# Shaping a minibinder against a DUF1456 family protein

The target is a DUF1456 family protein from Gammaproteobacteria.

Target sequence: MINNDILRRLCKIFDFNDEKIQAIFALNQCDITTEQLECIFKEHDDSAYQELSDVQLASFLNGLIVEKRGKKDGSDRPAELELSNNIIFNKIKIALALKADEVIAVLELAGLSLGKYELSAYFRNVNNKHFKTCSDDVLSTFLTGLKLKFNS

Starting binder sequence: SELEKELARLEKEQEELDKKFDKVFDDDKMSIDEDLEKLNDINDEDDVVSSKIRKVKKKIAAQ

The two are predicted to dock like this:
């Protein structure tokens, strides 16, 4: 899944305007201009299309955590240089303060049933034997479920 | 061997961390902030134990 699509879907879920999106990036010391943001939201075949980097998406997600939950001790962590769907999934879960049952309910809205043990595997340490890589389909289903939850 | 005893001890420690993680993850009564803090702490401990297991396994394989 492309970082630009993840950002676009999140912003549509919460109905953020450009000013709000830039403010969220700035909460994690990432300065995105209005021109850059317009380029990031272009269609992939547009000559002005600009790819959103992993560190930029991580900065937005860290800013979203602060926006939704406020600043806490140790909340000034640097943005990851490389993202996985597991990290993206976890940051969204943290930002929305979702417990396991709530994440399961969101996934069920989009037609995916998981048990708590199956879900927990996505949030394990990557070196743990129970760790499971979060697929693009799982992350996309989660975003679809969030859209249904927040726009219903 | 002493290395094999150490490996068994570390693997038991990791099993206890796995149980702790599942218990916290399944706890509906804990606040979300408390839940996240405990899960992060467990994952940090698990990373340390996983690293030690990897090193001991390397030493056993080199015998």
């Amino acid at each position: 899944m492309i970082n630009n699509d993840i950002l676009r879907r999140l912003c549509k879920i919460f109905d953020f305007n450009d000013e709000k999106i830039q403010a969220i990036f700035a909460l994690n010391q990432c300065d995105i201009t209005t021109e850059q943001l317009e380029c990031i939201f272009k269609e992939h075949d547009d000559s002005a299309y600009q790819e959103l980097s992993d560190v930029q998406l991580a900065s937005f997600l860290n800013g979203l955590i602060v926006e939704k939950r406020g600043k806490k001790d140790g909340s000034d962590r640097p943005a990851e240089l490389e993202l996985s769907n597991n990290i993206i999934f976890n940051k969204i879960k943290i930002a929305l303060a979702l417990k396991a049952d709530e994440v399961i309910a969101v996934l069920e809205l989009a037609g995916l049933s998981l048990g708590k043990y199956e879900l927990s595997a996505y949030f394990r340490n990557v070196n743990n034997k129970h760790f499971k890589t979060c697929s693009d389909d799982v992350l996309s289903t989660f975003l679809t479920g969030l859209k249904l939850k927040f726009n219903s | 061997s002493e290395l094999e005893k150490e490996l068994a001890r570390l693997e038991k420690e990791q099993e206890e961390l796995d149980k702790k993680f599942d218990k916290v993850f399944d706890d509906d009564k804990m606040s979300i902030d408390e839940d996240l803090e405990k899960l992060n702490d467990i994952n940090d401990e698990d990373d340390v134990v996983s690293s030690k297991i990897r090193k001991v396994k390397k030493k056993i394989a080199a015998q």

All structures and effects on binding described here are computed predictions, untested by experiment.

## The binder's helices and connecting loop

The predicted binding verdict on round 1, D22E/D27W/D47Y, is much worse. In the starting design, our template, Asp22 on helix 1 forms a salt bridge with target Arg124, loop residue Asp27 makes a backbone hydrogen bond to target Lys99, and Asp47 on helix 2 hydrogen-bonds to target Asn127. Every replacement is larger, but the variant cannot be placed reliably on the target, so the cause stays open.

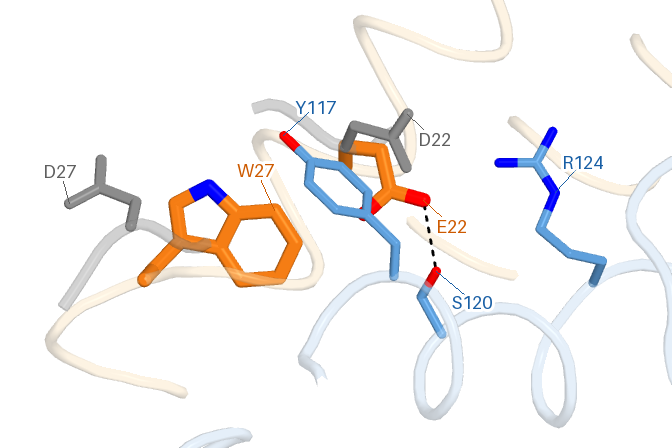
D22E and D27W with target Tyr117, Ser120 and Arg124; old side chains are gray, new ones orange and target residues blue. Each close-up shows one of several predicted models, with close polar atoms joined by dashes; a bond that most other predictions lack is treated as absent in the text.

Carrying F25V in round 2, the binder is predicted to bind less readily. Its Phe25, on helix 1, nestles against target Ala100, Leu119, Ser120 and Phe123. Valine is probably too short to cover this largely nonpolar patch, though the variant's position is too uncertain to confirm that.

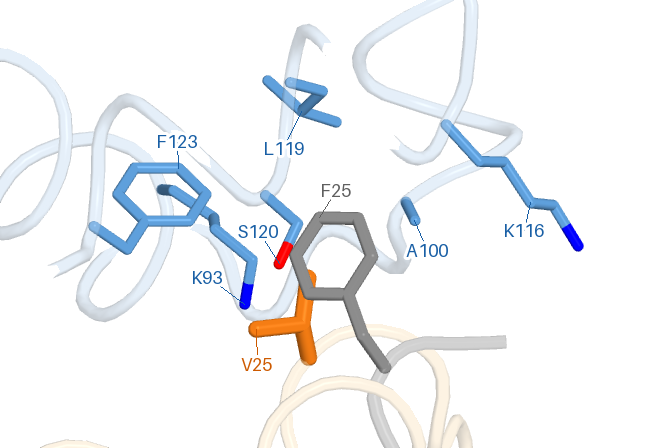
F25V with target Ala100, Leu119, Ser120 and Phe123.

In round 3, S50N increases the binder's predicted affinity. On helix 2, Ser50 grazes target Asn125 and Asn127, while Asn50 grazes target Asn127 and Asn128. Nearby, binder Asp47 gives up its hydrogen bond to target Asn127 and settles against Asn125. These shifts do not clearly explain the gain, but S50N joins the template.

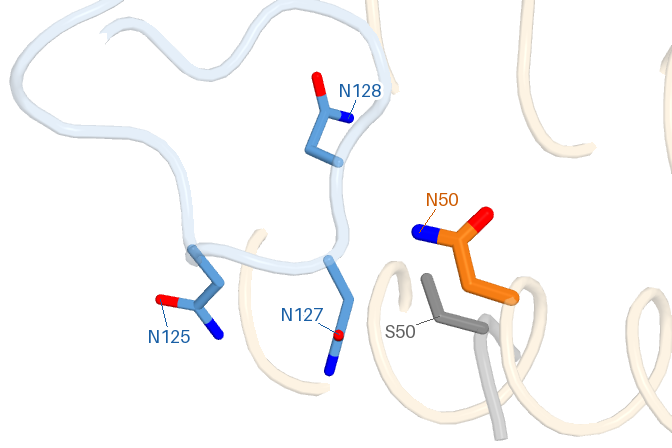
S50N with target Asn125, Asn127 and Asn128.

## Around target Arg124 and Ala97

For round 4, D18N/D28S/I32D, the computed verdict is much weaker binding. In the template, Asp18 on helix 1 pairs with target Arg124 and hydrogen-bonds to target Asn128 and His130. Binder Asp28, in the loop, brushes target Lys99, and binder Ile32, on helix 2, rests against target Arg69 and Ala97. No dependable complex emerges to show which change matters.

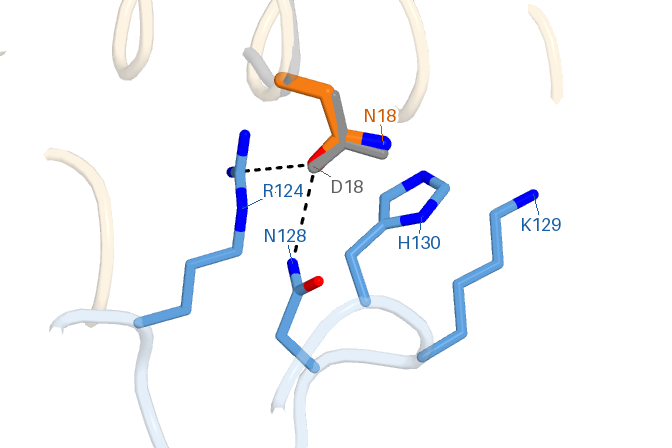
D18N with target Arg124, Asn128, Lys129 and His130.

With D18N/I32D/D35H in round 5, the binder is expected to bind far less readily. Its Asp28 is intact this time, and the replaced Asp35 on helix 2 has no consistent target partner. The placement is again unreliable, so the drop does not require D28S.

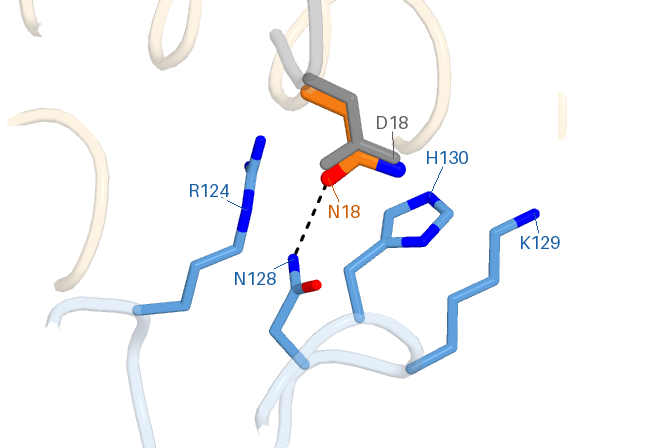
D18N beside target Arg124, Asn128 and His130.

Round 6's D18N/D28S/D35H sharply decreases predicted affinity. Keeping binder Ile32 does not restore a trustworthy complex. The mutation common to these three rounds is D18N, which casts suspicion on removing the negative charge beside target Arg124, although none of them isolates it.

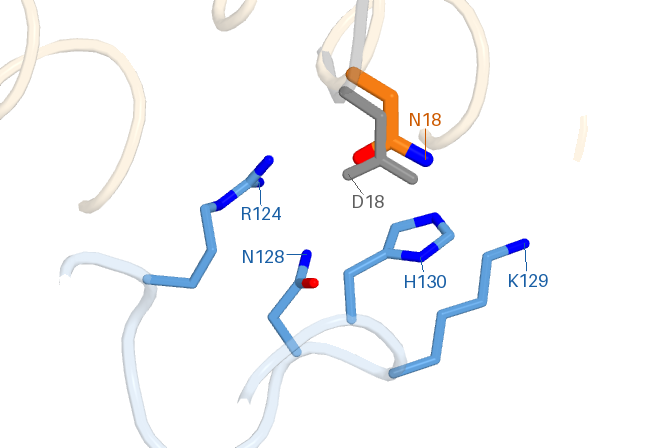
D18N, with the variant laid onto the template's pose, near target Arg124, Asn128 and His130.

## Helix 1 and target Tyr117 to Phe123

The verdict on D22V in round 7 is that predicted binding holds about steady. Binder Asp22 leans on target Tyr117 and, in this template, hydrogen-bonds to target Ser120. Valine keeps the tyrosine contact without the hydrogen bond, suggesting that the bond is dispensable. The template keeps Asp22.

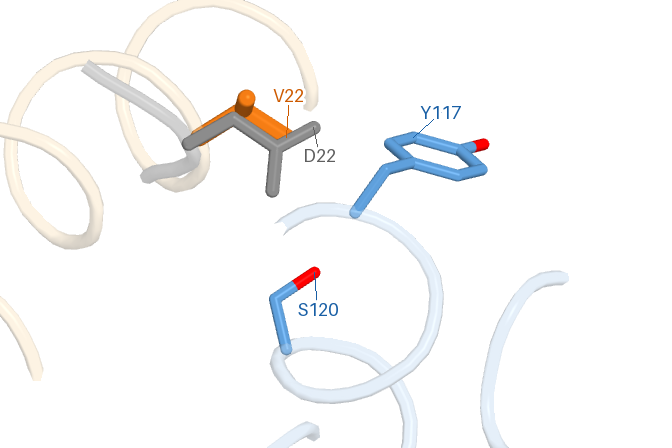
D22V with target Tyr117 and Ser120.

Given F21V/M30Y/D47N in round 8, the binder is predicted to bind much less readily. In the template, Phe21 lies against target Phe123 and Arg124, loop residue Met30 makes a backbone hydrogen bond to target Lys99, and Asp47 hydrogen-bonds to target Asn125. Losing an aromatic ring on helix 1 echoes round 2, but with three mutations and no reliable placement, none can be singled out.

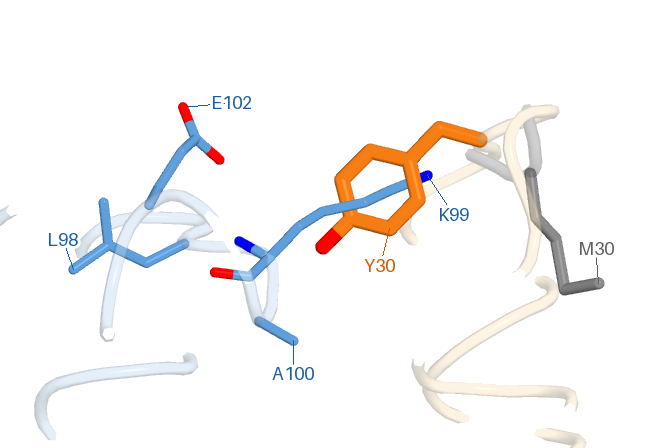
M30Y, with the variant laid onto the template's pose, near target Leu98, Lys99 and Ala100.

## The target loops bearing Arg124 and Lys99

In round 9, D46S lowers the binder's computed affinity. Its Asp46, on helix 2, forms a salt bridge with target Arg124 and a hydrogen bond with target Asn128. Neutral serine keeps only the hydrogen bond, suggesting that a negative charge is useful here.

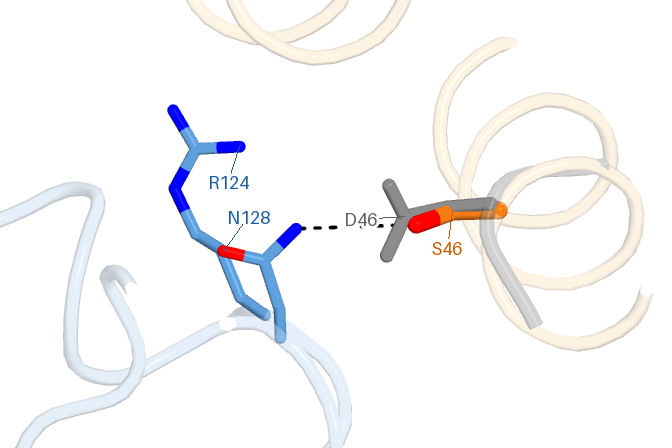
D46S with target Arg124 and Asn128.

The modeled verdict on round 10, D18N/D47S/R54K, is weaker binding. Binder Asn18 retains the hydrogen bond to target Asn128 but loses the one to His130 and the salt bridge to Arg124. Binder Ser47 only skims target Asn125, where aspartate made a hydrogen bond, and position 54 on helix 2 skims target Asn127 with either side chain. The lost polar contacts plausibly outweigh gains elsewhere.

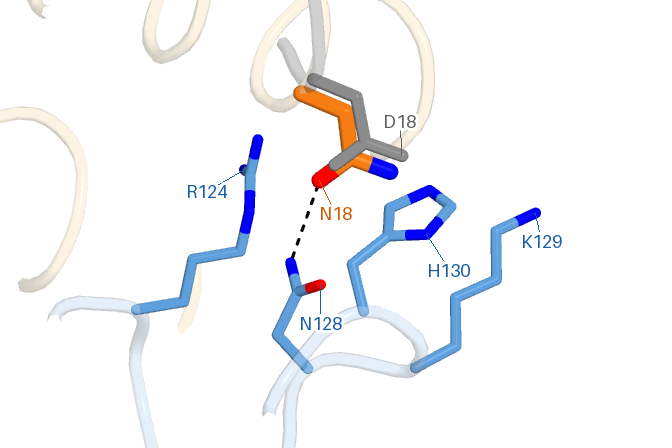
D18N alongside target Arg124, Asn128 and His130.

Bearing D28Q/K29E/N50S in round 11, the binder is expected to bind far less readily. Its loop residues Asp28 and Lys29 only brush target Lys99, whereas Gln28 hydrogen-bonds to target Lys93 and Glu29 pairs with target Lys99. However, binder Met30, Ile32 and Asp33 lose their respective contacts with target Lys99, Ala97 and Arg69. The new loop contacts may come at their neighbors' expense, and N50S also undoes round 3.

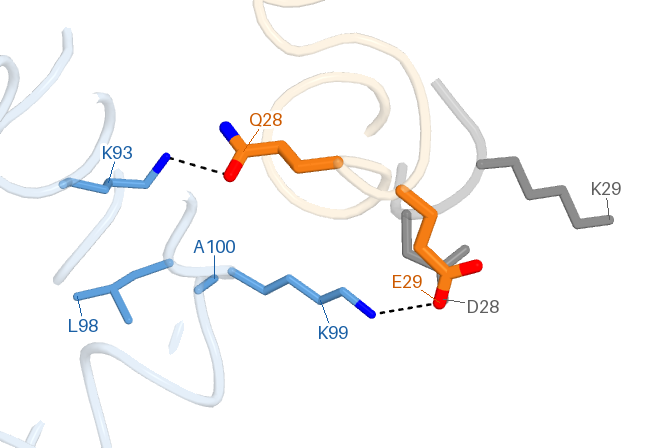
D28Q and K29E, with the old binder laid onto the new pose, near target Lys93 and Lys99.

On its own in round 12, D18N greatly decreases predicted affinity. Binder Asn18 still hydrogen-bonds to target Asn128 and His130, but the salt bridge to target Arg124 disappears, and binder Asp47 no longer rests on target Asn125. Asparagine is nearly the same shape as aspartate, so the missing charge is the likeliest cause. This mutation could be enough to explain rounds 4 to 6.

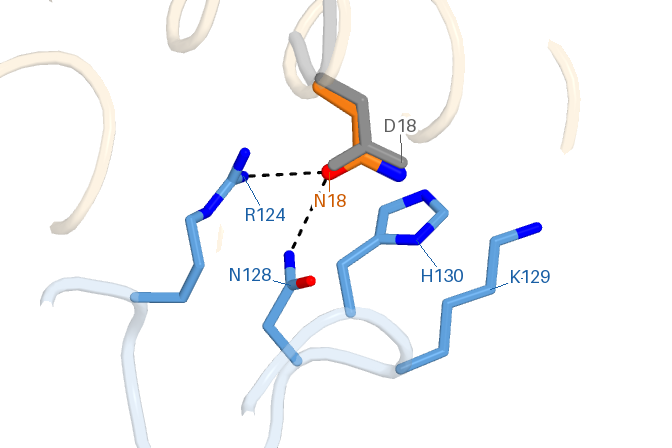
D18N among target Arg124, Asn128, Lys129 and His130.

## Along helix 2, from target Arg69 to Asn128

For Q14D/L36E/R54K in round 13, the predicted verdict is improved binding. Binder Leu36 sits against target Ile94; glutamate preserves that contact and adds salt bridges to target Arg69 and Arg77. Binder position 14, on helix 1, still only grazes target Asn128 and Lys129, as position 54 does target Asn127. L36E therefore looks the likeliest contributor, though it is not tested alone. All three mutations enter the template.

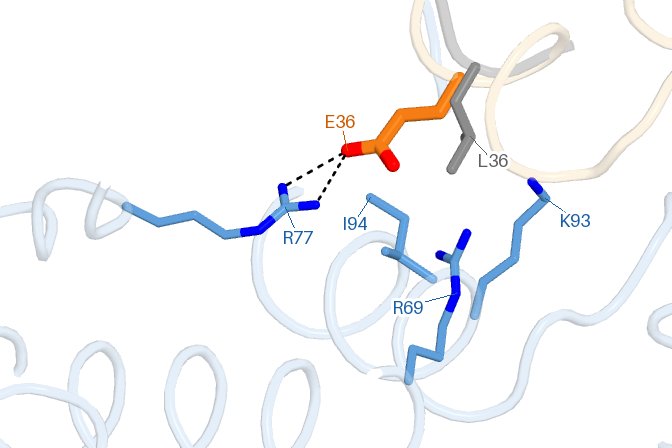
L36E with target Arg69, Arg77, Lys93 and Ile94.

With D46T in round 14, the binder is predicted to bind less readily. Its Thr46 loses aspartate's salt bridge to target Arg124 and hardly reaches target Asn128. Binder Asp22 picks up a bridge to that arginine, apparently without making up the difference. As with serine, a hydroxyl seems a poor substitute for the carboxylate.

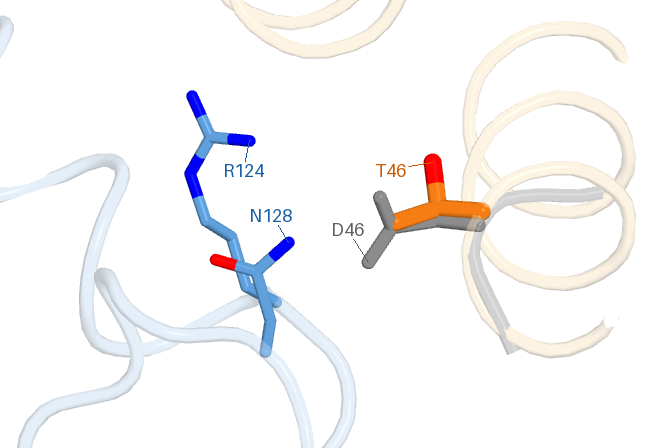
D46T with target Arg124 and Asn128.

In round 15, D18N/D47R/S51L reduces the binder's modeled affinity. Its Asn18 again lacks the salt bridge to target Arg124, and its Arg47 loses aspartate's hydrogen bond to target Asn125. Position 51 on helix 2 has no lasting target contact before or after. The result fits round 12, although the contacts do not clearly explain why the drop is smaller here and in round 10.

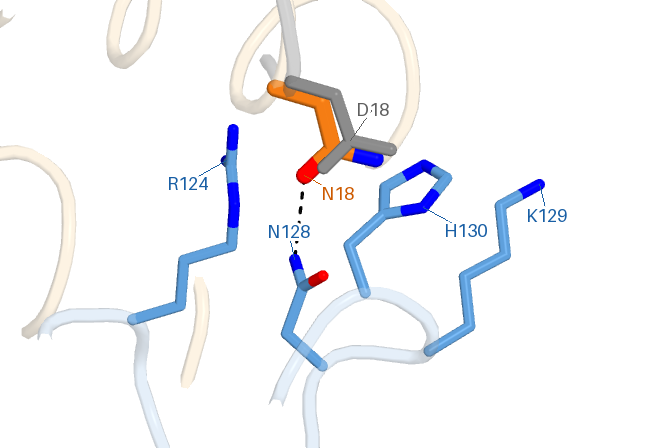
D18N near target Arg124, Asn128 and His130.

The computed verdict on round 16, I32D/D35Q/N50D, is roughly unchanged binding. Binder Asp32 keeps isoleucine's contact with target Ala97, loses the one with Arg69 and forms a salt bridge with Lys99. Binder Gln35 settles onto that lysine, which Asp35 only brushed, while binder Asp50 touches target Asn127 more lightly than Asn50 did. Elsewhere, target Arg124 trades its bridge to binder Asp46 for one to binder Asp22, so the Asp46 bridge is not always indispensable. Gains and losses may cancel, and the template stays.

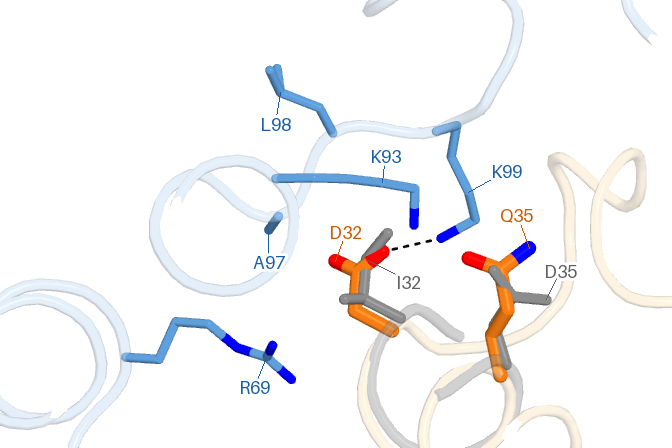
I32D and D35Q with target Arg69, Lys93, Ala97 and Lys99.

## The whole interface

The best design is the template from round 13, carrying Q14D/L36E/S50N/R54K. Its interface is modeled with confidence, and it is predicted to bind far better than the starting design.

Final binder sequence: SELEKELARLEKEDEELDKKFDKVFDDDKMSIDEDEEKLNDINDEDDVVNSKIKKVKKKIAAQ

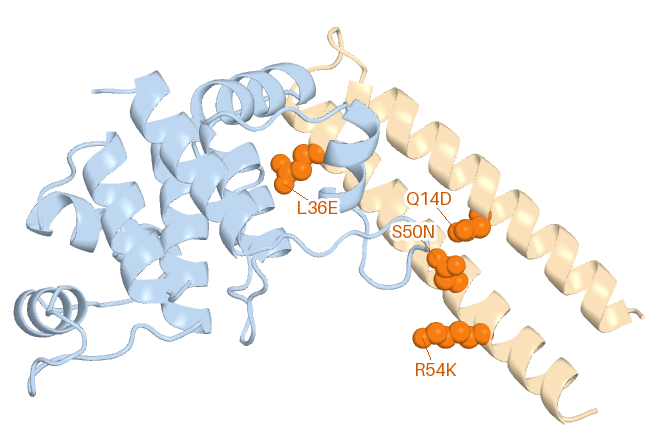
The final complex, with the target pale blue, the binder pale orange and side chains that differ from the start as orange spheres.

The predictions favor a binder with aromatic packing surrounded by well-placed acids. On helix 1, Phe21 and Phe25 cover the patch around target Phe123, and shrinking Phe25 to valine weakens predicted binding. The clearest preference is for aspartate at binder position 18, facing target Arg124, followed by aspartate at 46. Neutral replacements at either are best avoided, even when they preserve hydrogen bonds.

On helix 2, the favored design sets Asp33 and Glu36 against the target's basic cluster of Arg69, Lys72 and Arg77. Its polar Asn43, Asp47 and Asn50 line the target loop from Arg124 to Asn127, with asparagine preferred over serine at 50. There is some latitude at binder position 22, which accepts valine, and at 32, which accepts aspartate alongside D35Q/N50D. Every variant that alters the binder's loop fares much worse, though always with other mutations present, so the predictions tentatively favor leaving it and its backbone hydrogen bonds to target Lys99 intact.